# Redesigning a minibinder for a TatD family hydrolase

The target is a bacterial TatD family hydrolase, possibly just one domain of it.

Target sequence: MERVLELADEYEQLYATIGWHPTEAGTYTDEVEAYLLEKLKHPKVVALGEIGLDYHWMTAPKEVQELVFRRQIQLSKDLNLPFVVHTRDALEDTYEIIK

Starting binder: QFFEMLNPDGSITNYFAPVPGRPPVYPINLRDDDDDDDGASASIVLPPPSSRRSRRRARRALRRVRASLSDGQPIARAQVDALLRRLQ

Here is the predicted structure of the unmutated complex.
């Protein structure tokens, strides 16, 4: 993360996104969310991302991944931010959740 | 849904702008391999350049990012290469 913010600060044309990747959905807690909300205040952070679903690695169950994905979509709406989606082997479920 | 990239590992990266009035951006996934406390994801994004000068500046920045990538970042490398091709 720190390297991404450094690049965004160094280059006028570059910006950053910050989010909780679906391969790590099982570690999403209220503390994680508070951390994300703080980092999303950075002026070069312009979107929540990458968020989404990864059914290839399945490091967390589909239900957990979907819950975290829906939660982060709600955060983007509350903060009036766009989001960037990662999907792997989960395209249909991804579109169903985004609609 | 303004941007879609098929990555070498079979994953897809999309940009969605649920907020009206925000321009699309192009993501580059620079995961921090030295993330010792959590699974936070962070990416560099690039708004589409609006002029020939901003296009040259964007290409220069992308080349610097590409030069800084490790062998363990093939998704980021593919995304940077795709963006450079778009900005030719």
């Amino acid at each position: 993360m720190e390297r991404v913010l450094e690049l965004a600060d160094e280059y006028e044309q570059l910006y950053a996104t910050i989010g909780w990747h679906p391969t790590e959905a099982g570690t999403y807690t209220d503390e994680v969310e508070a951390y994300l909300l703080e980092k999303l205040k950075h002026p070069k952070v312009v979107a929540l991302g990458e968020i989404g679903l990864d059914y290839h690695w399945m490091t967390a169950p589909k239900e957990v991944q979907e819950l975290v994905f829906r939660r982060q979509i709600q955060l983007s709406k509350d903060l009036n931010l766009p989001f960037v989606v990662h999907t792997r082997d989960a395209l249909e479920d991804t579109y169903e959740i985004i609609k | 849904q303004f941007f879609e990239m098929l990555n070498p590992d079979g994953s897809i990266t999309n940009y969605f702008a649920p907020v009206p009035g925000r321009p699309p951006v192009y993501p580059i996934n620079l995961r921090d391999d030295d993330d010792d406390d959590d699974g936070a994801s962070a990416s560099i994004v690039l708004p589409p350049p609006s002029s020939r000068r901003s296009r040259r500046r964007a290409r220069r920045a992308l080349r610097r990012v590409r030069a800084s990538l490790s062998d363990g970042q093939p998704i980021a490398r593919a995304q940077v290469d795709a963006l450079l091709r778009r900005l030719q």

All structures and binding effects here are predicted rather than measured, and could be mistaken.

## Ile12Arg + Ala40Ile

The binder's Ile12 pairs its backbone with target Thr87 and touches Leu91, while Ala40, on another binder strand, rests against target Trp20. Does Ile12Arg + Ala40Ile leave binding intact?

Yes, and predicted binding improves, making this mutant the baseline. Ile40 reaches target Met1 and Tyr35 as well as Trp20, plausibly burying more hydrophobic surface. The binder also shifts, leaving its Arg12 without a lasting partner and parting its Asp9 from target Arg88. Neither replacement can be credited alone.

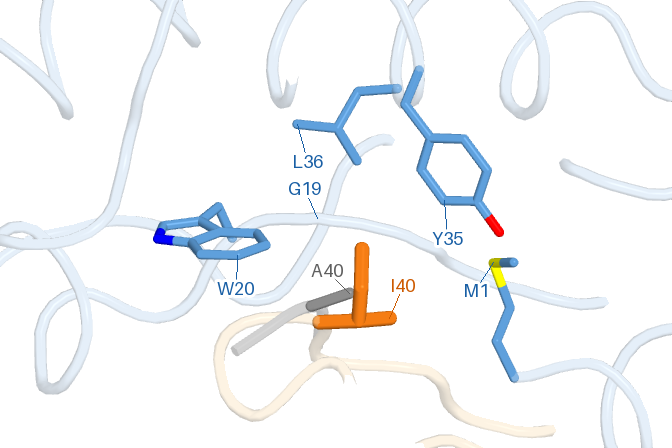
Ala40Ile near target Met1, Trp20 and Tyr35, with the old side chain gray, the new one orange and target residues blue. Here and below, any dashes link polar atoms that lie close in one sampled model; a bond that most other predictions lack is treated as absent in the text.

## Asn14Ile + Ser43Asp + Ala61Ile

On the binder's strands, Asn14 now has no stable contact and Ser43 pairs with the backbone of target Thr17. Ala61, in the binder's first helix, touches target Tyr11 and Leu14. Is Asn14Ile + Ser43Asp + Ala61Ile tolerated without loss of affinity?

Yes, and computed affinity even improves, so all three are kept. The binder shifts again: Ile14 pairs with target Val85 and touches Thr87 and Tyr95, while Ile61 adds target Gln13. These gains may outweigh any repulsion between Asp43 and the target's nearby Glu50.

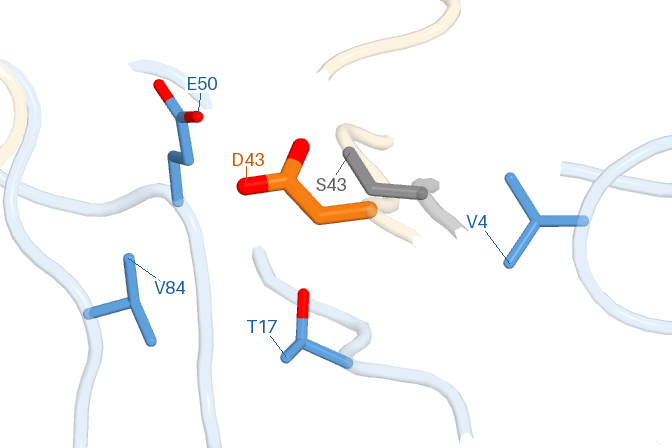
Ser43Asp beside target Thr17 and Glu50.

## Arg22Val + Ser54Asp + Ala82Leu

Binder Arg22, in a loop, and Ser54 and Ala82, in separate helices, have no lasting hold on the target. Should Arg22Val + Ser54Asp + Ala82Leu be considered a downgrade?

No, it is a predicted upgrade and becomes the baseline. Asp54 gains a backbone hydrogen bond to target Gln13, while the other two remain unengaged. That bond may help, but the contacts explain little else.

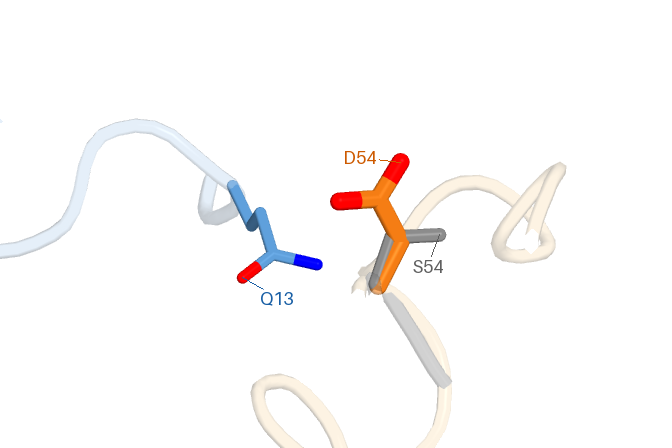
Ser54Asp beside target Gln13.

## Ile40Thr + Ser41Gly + Asp43Pro

Along one binder strand, Ile40 meets target Met1, Trp20 and Tyr35; Ser41 pairs with target Gly19 and contacts His21 and Glu50; and Asp43 pairs with target Thr17. Should we worry that Ile40Thr + Ser41Gly + Asp43Pro might wreck binding?

Yes, binding is predicted to worsen greatly, and the baseline stands. Thr40 and Gly41 let go of the target, although Pro43 still holds Thr17. Glycine and proline both tend to destabilize strands, a likely cause here.

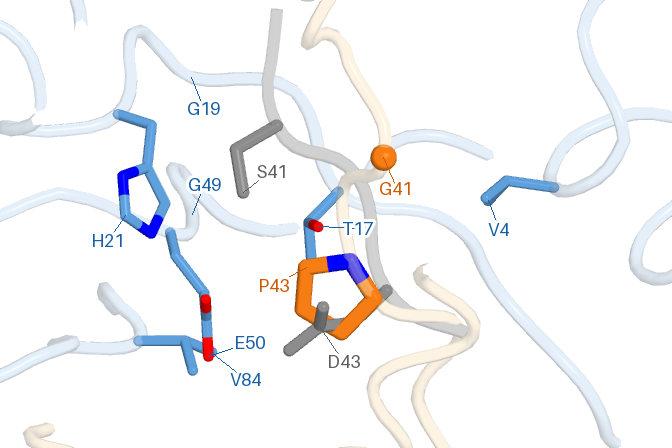
Asp43Pro and Ser41Gly near target Thr17, Gly19, His21 and Glu50.

## Glu4Leu + Arg12Lys + Val45Ala

On separate binder strands, Glu4 hydrogen-bonds to target Tyr95, Arg12 now contacts target Thr87 and Leu91, and Val45 pairs with target Tyr15. Does binding survive Glu4Leu + Arg12Lys + Val45Ala?

Yes, modelled binding improves, and this mutant becomes the baseline. Leu4 loses the hydrogen bond, Lys12 keeps arginine's partners, and Ala45 adds target Ala16. A binder loop also gains contact with target Asn80 and Pro82, while the binder's Ile14 loses some packing. The smaller alanine may let its strand settle closer, though its effect is not isolated.

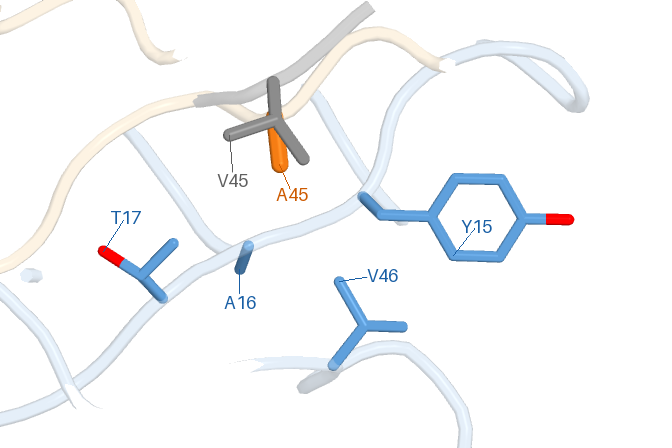
Val45Ala beside target Tyr15 and Ala16.

## Ser11Asp + Ile14Ser + Arg64Tyr

Binder strand residues Ser11 and Ile14 meet target Arg88 and Val85 respectively, and the helical Arg64 grazes target Tyr11. Can the binder take Ser11Asp + Ile14Ser + Arg64Tyr without losing affinity?

No, predicted affinity falls sharply. Asp11 forms a salt bridge with target Arg88, but binder Asp9 loses its own. Tyr64 leans on target Tyr11, and Ser14 gives up its backbone pairing. Binder Thr13 and Tyr15 now pair with target Thr87 and Val85, suggesting that the strand has slipped by one residue into a poorer alignment.

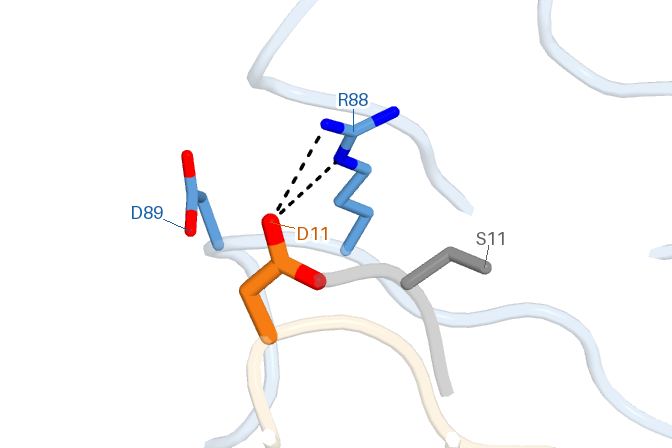
Ser11Asp near target Arg88 and Asp89, with the old binder laid onto the new pose.

## Val19Phe + Asp37Asn + Asp38Glu

In the binder's loops, Val19 touches target Asn80, while Asp37 and Asp38 have no regular partners. Is Val19Phe + Asp37Asn + Asp38Glu a step down from the baseline?

No, it is essentially a lateral move in the predictions, and is not kept. Phe19 adds target Leu81, and Glu38 skims target Trp20 and Glu24. Binder Pro18 leaves target Pro82, perhaps cancelling these small gains.

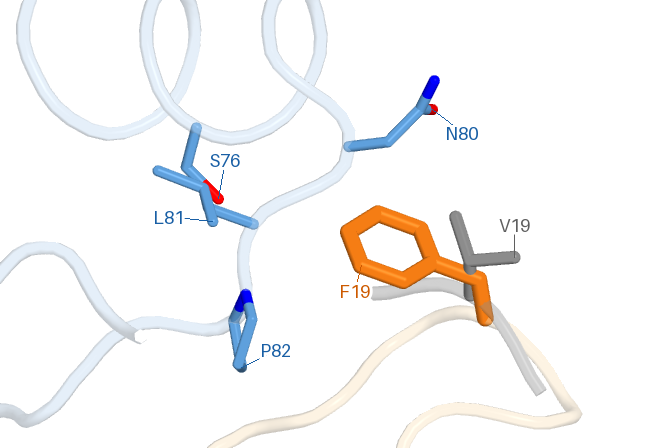
Val19Phe near target Asn80, Leu81 and Pro82.

## Val25Ile + Gly39Asp + Ser41Val

Binder loop residue Val25 brushes target Val46, and Gly39 makes a backbone hydrogen bond with target His21. Nearby, Ser41 bonds to the backbone of target Glu50. Is there reason to fear Val25Ile + Gly39Asp + Ser41Val?

Yes, binding is expected to worsen. Ile25 sits more firmly on Val46, but Asp39 loses the His21 bond. Val41 keeps its strand pairing yet has no hydroxyl to offer Glu50. The lost hydrogen bonds probably outweigh the added packing.

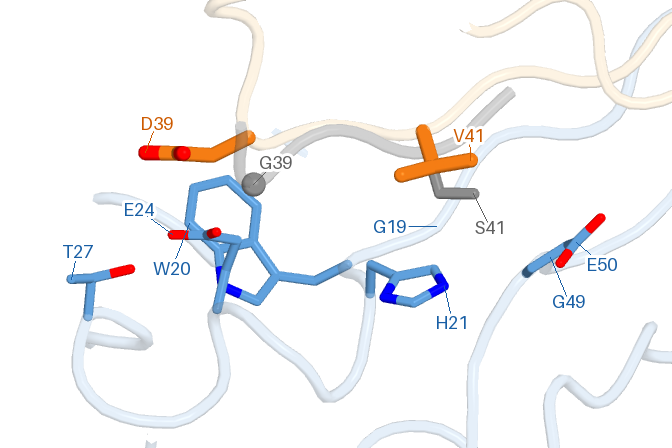
Ser41Val and Gly39Asp near target Gly19, Trp20, His21 and Glu50.

## Ile14Ala + Asp43Glu + Ile61Ala

The binder's Ile14 pairs with target Val85, its Asp43 lies against target Thr17 and Glu50, and its Ile61 covers target Tyr11, Gln13 and Leu14. Does Ile14Ala + Asp43Glu + Ile61Ala leave binding intact?

No, it severely impairs predicted binding. Backbone pairing survives, but Ala61 loses Gln13, Glu43 no longer rests against Thr17, and binder Asn29 loses its packing with Glu50. Smaller hydrophobic side chains and a longer acid beside Glu50 may both contribute.

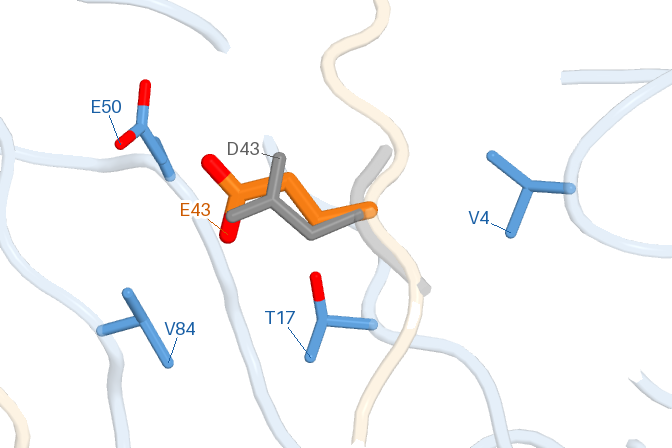
Asp43Glu near target Thr17, Glu50 and Val84.

## Gly39Met + Ala42Thr + Ile44Tyr

Binder Gly39 bonds to target His21. In the strand that follows, Ala42 faces target Met1 and Val4, and Ile44 faces target Leu7 and Leu14. Is Gly39Met + Ala42Thr + Ile44Tyr tolerated?

No, much of the computed affinity is lost. The mutant cannot be placed reliably on the target, so its contacts are unknown. All three side chains grow, which makes crowding a reasonable guess.

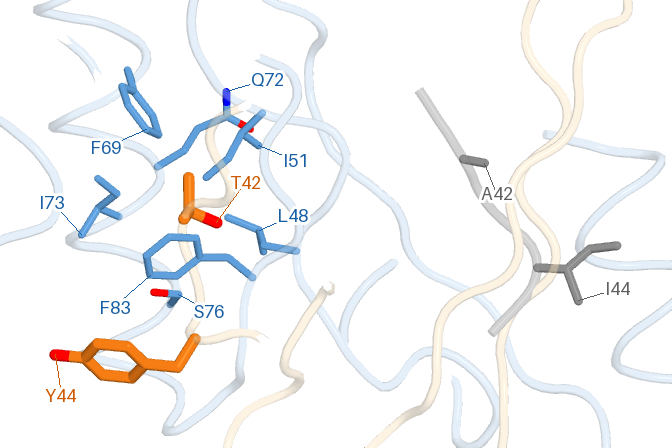
Ala42Thr and Ile44Tyr, with the mutant laid onto the baseline's pose and target Leu48, Ile51, Phe69 and Phe83 among the residues drawn.

## Lys12Ser + Arg31Leu + Asp43Trp

Binder Lys12 lies along target Thr87 and Leu91, loop residue Arg31 grazes target His21 and Thr23, and Asp43 meets target Thr17 and Glu50. Should Lys12Ser + Arg31Leu + Asp43Trp count as a downgrade?

Yes, a large one by prediction. Ser12 keeps only its backbone pairing, and Leu31 makes no lasting contact. Trp43 stays paired with Thr17, but binder Pro27 and Asn29 lose packing against target Val84 and Glu50. Serine may be too short and tryptophan too bulky.

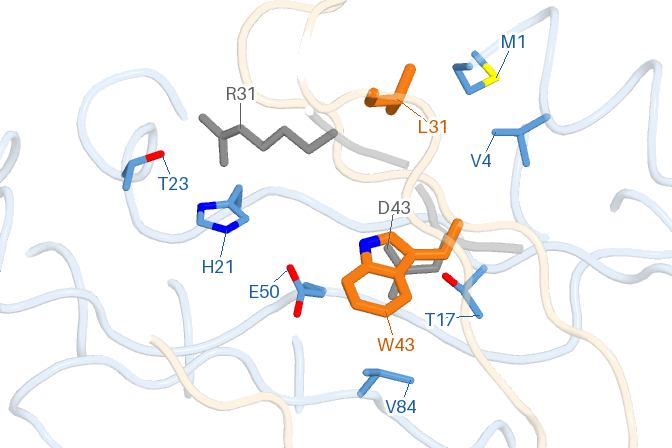
Asp43Trp and Arg31Leu near target Thr17, His21, Thr23 and Glu50.

## Lys12Thr + Phe16Tyr + Ala42Gln

On the binder's strands, Lys12 touches target Thr87 and Leu91, Phe16 touches target Phe83 and Ile98, and Ala42 touches target Met1 and Val4. Might Lys12Thr + Phe16Tyr + Ala42Gln ruin binding?

No, it seems to leave modelled binding alone, and the baseline stays. Tyr16 and Gln42 add hydrogen bonds to the target backbone at Ile98 and Thr17 respectively, while Thr12 loses Leu91. These effects may balance. Position 42 apparently has room, so size alone is unlikely to have counted against Ala42Thr earlier.

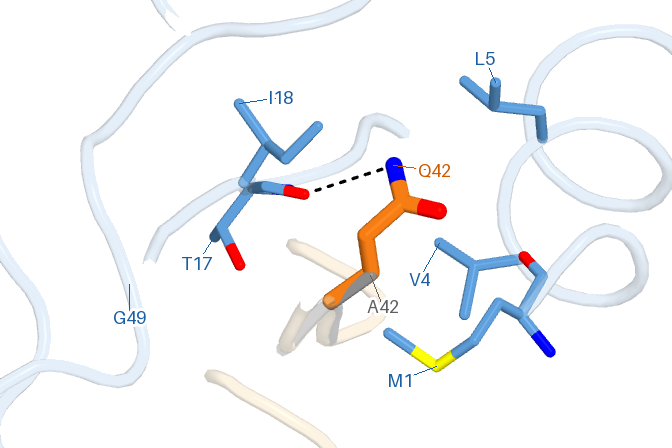
Ala42Gln among target Met1, Val4, Thr17 and Ile18.

## Asp43Glu + Arg64His

Binder Asp43 sits against target Thr17 and Glu50, and Arg64 only just reaches target Tyr11. Does binding hold up under Asp43Glu + Arg64His?

No, predicted binding weakens. His64 is as peripheral as arginine was. Glu43 again loses packing against Thr17, as does binder Asn29 against Glu50. The repetition suggests that glutamate's extra length fits poorly, though it is never tested alone.

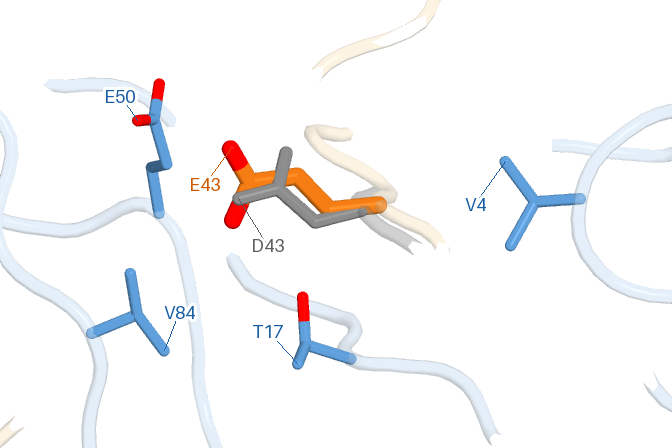
Asp43Glu beside target Thr17 and Glu50.

## Thr13Gln + Asp38Gln + Leu46His

Binder strand residue Thr13 skims target Glu50, Val84 and Val85, and the loop's Asp38 is unengaged. Leu46 ends a binder strand against target Gln13 and Leu14. Is affinity preserved with Thr13Gln + Asp38Gln + Leu46His?

No, computed affinity drops steeply. The binder's new Gln13 hydrogen-bonds to Glu50 and its Gln38 brushes target Trp20, but His46 retains only Leu14, and binder Lys12 leaves target Leu91. Giving up leucine's hydrophobic surface may cost more than the new bond returns.

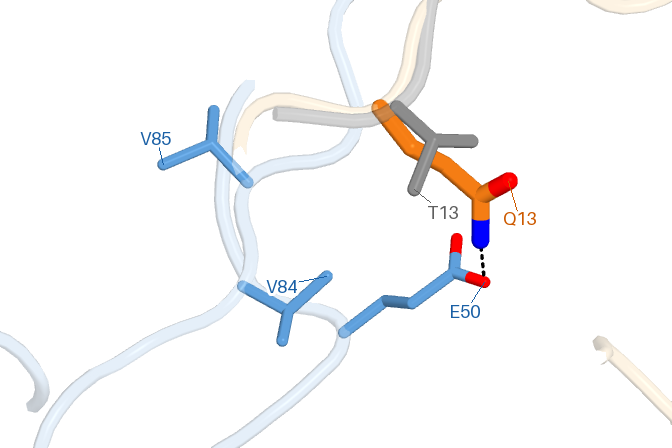
Thr13Gln near target Glu50, Val84 and Val85.

## Lys12Arg + Ile40Thr

Binder Lys12 contacts target Thr87 and Leu91, while Ile40 nestles among target Met1, Trp20 and Tyr35. Is Lys12Arg + Ile40Thr a downgrade from the baseline?

No, it is predicted to be about level, and is not adopted. Arg12 keeps the backbone pairing and Leu91. Thr40 loses Met1 but, branched like isoleucine, holds both aromatic rings. The earlier loss with Ile40Thr therefore probably owes more to Ser41Gly + Asp43Pro.

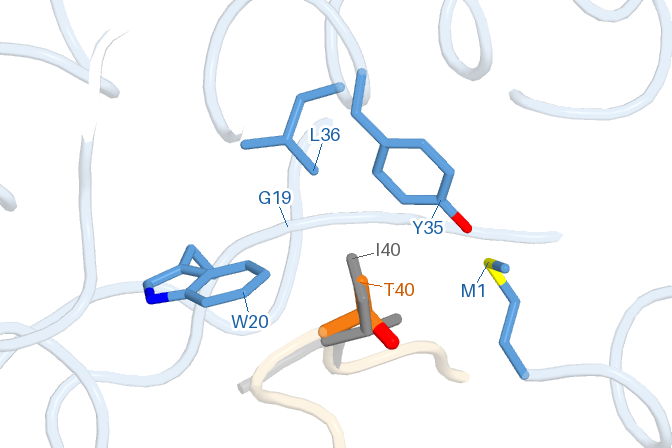
Ile40Thr near target Met1, Trp20 and Tyr35.

## Ala42Ser + Leu46Glu + Ser68Gln

Binder Ala42 touches target Met1 and Val4, Leu46 touches target Gln13 and Leu14, and the helical Ser68 grazes target Arg3. Should Ala42Ser + Leu46Glu + Ser68Gln worry us?

Yes, binding is expected to be far weaker. Ser42 keeps alanine's partners and Gln68 makes only glancing contacts, while Glu46 nearly lets go. This is another poor result with a polar residue at 46, suggesting that the position needs a hydrophobic one.

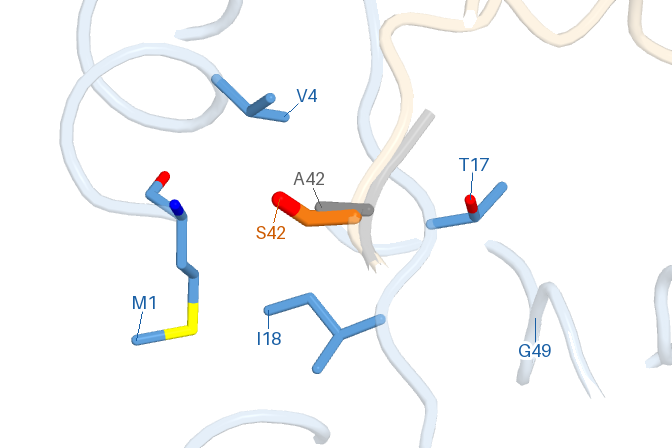
Ala42Ser near target Met1, Val4 and Thr17.

## Met5Ile + Lys12Arg + Val19Asn

Met5, on the binder's first strand, has no regular target partner. Lys12 meets target Thr87 and Leu91, and Val19 meets target Asn80. Does Met5Ile + Lys12Arg + Val19Asn leave binding unharmed?

No, it impairs modelled binding. Ile5 stays unengaged, Arg12 keeps Leu91, and Asn19 loosens from Asn80. Since arginine is tolerated at 12 in other mutants, the weaker loop contact or an effect of Ile5 within the binder seems the likelier cause.

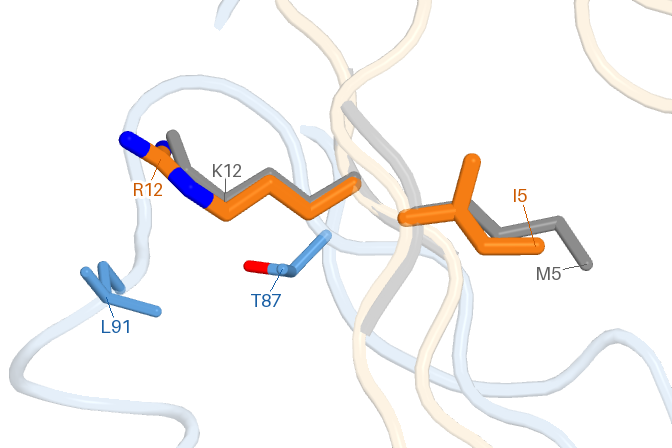
Lys12Arg and Met5Ile, shown with target Thr87 and Leu91.

## What this target wants from a binder

The best design overall carries Glu4Leu + Ile12Lys + Asn14Ile + Arg22Val + Ala40Ile + Ser43Asp + Val45Ala + Ser54Asp + Ala61Ile + Ala82Leu. It is predicted to bind far better than the starting binder, with a confidently modelled interface.

Final binder: QFFLMLNPDGSKTIYFAPVPGVPPVYPINLRDDDDDDDGISADIALPPPSSRRDRRRARRILRRVRASLSDGQPIARAQVDLLLRRLQ

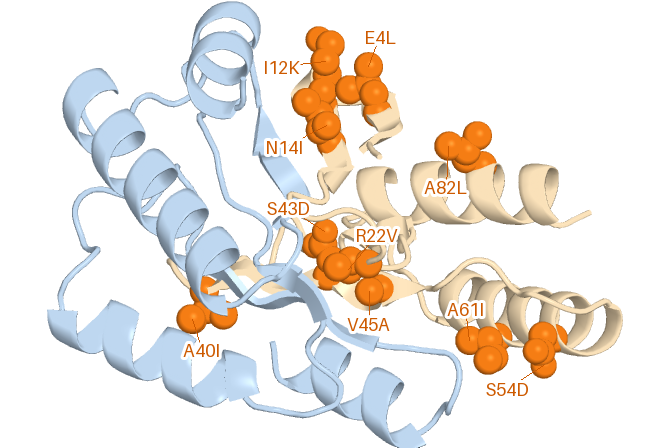
The final complex, with the target pale blue, the binder pale orange and side chains that differ from the start as orange spheres.

The predictions favor a binder built on backbone pairing: its residues 12, 14 and 16 join target Thr87, Val85 and Phe83, and its residues 39, 41, 43 and 45 join target His21, Gly19, Thr17 and Tyr15. Because every mutant combines replacements, the side-chain preferences are inferences.

Hydrophobic residues are favored at binder positions 14, 44, 46 and 61, the last three gathering around target Leu14. Position 40 suits isoleucine or threonine against target Trp20 and Tyr35, and 16 suits an aromatic ring against target Phe83. Compact residues do well along the strand and just before it: Gly39, Ser41 with its hydroxyl, Ala45, and Asp43 despite the target's neighboring Glu50. Binder Asp9 supplies a salt bridge to target Arg88, while positions 12 and 42 accept some variety.

The predictions argue against putting glycine and proline into the paired strand, longer side chains at 43, polar ones at 46, shrinking Ile14, and enlarging 39 and 44 together. They favor preserving the strand pairing and its surrounding hydrophobic packing over adding an isolated hydrogen bond or salt bridge.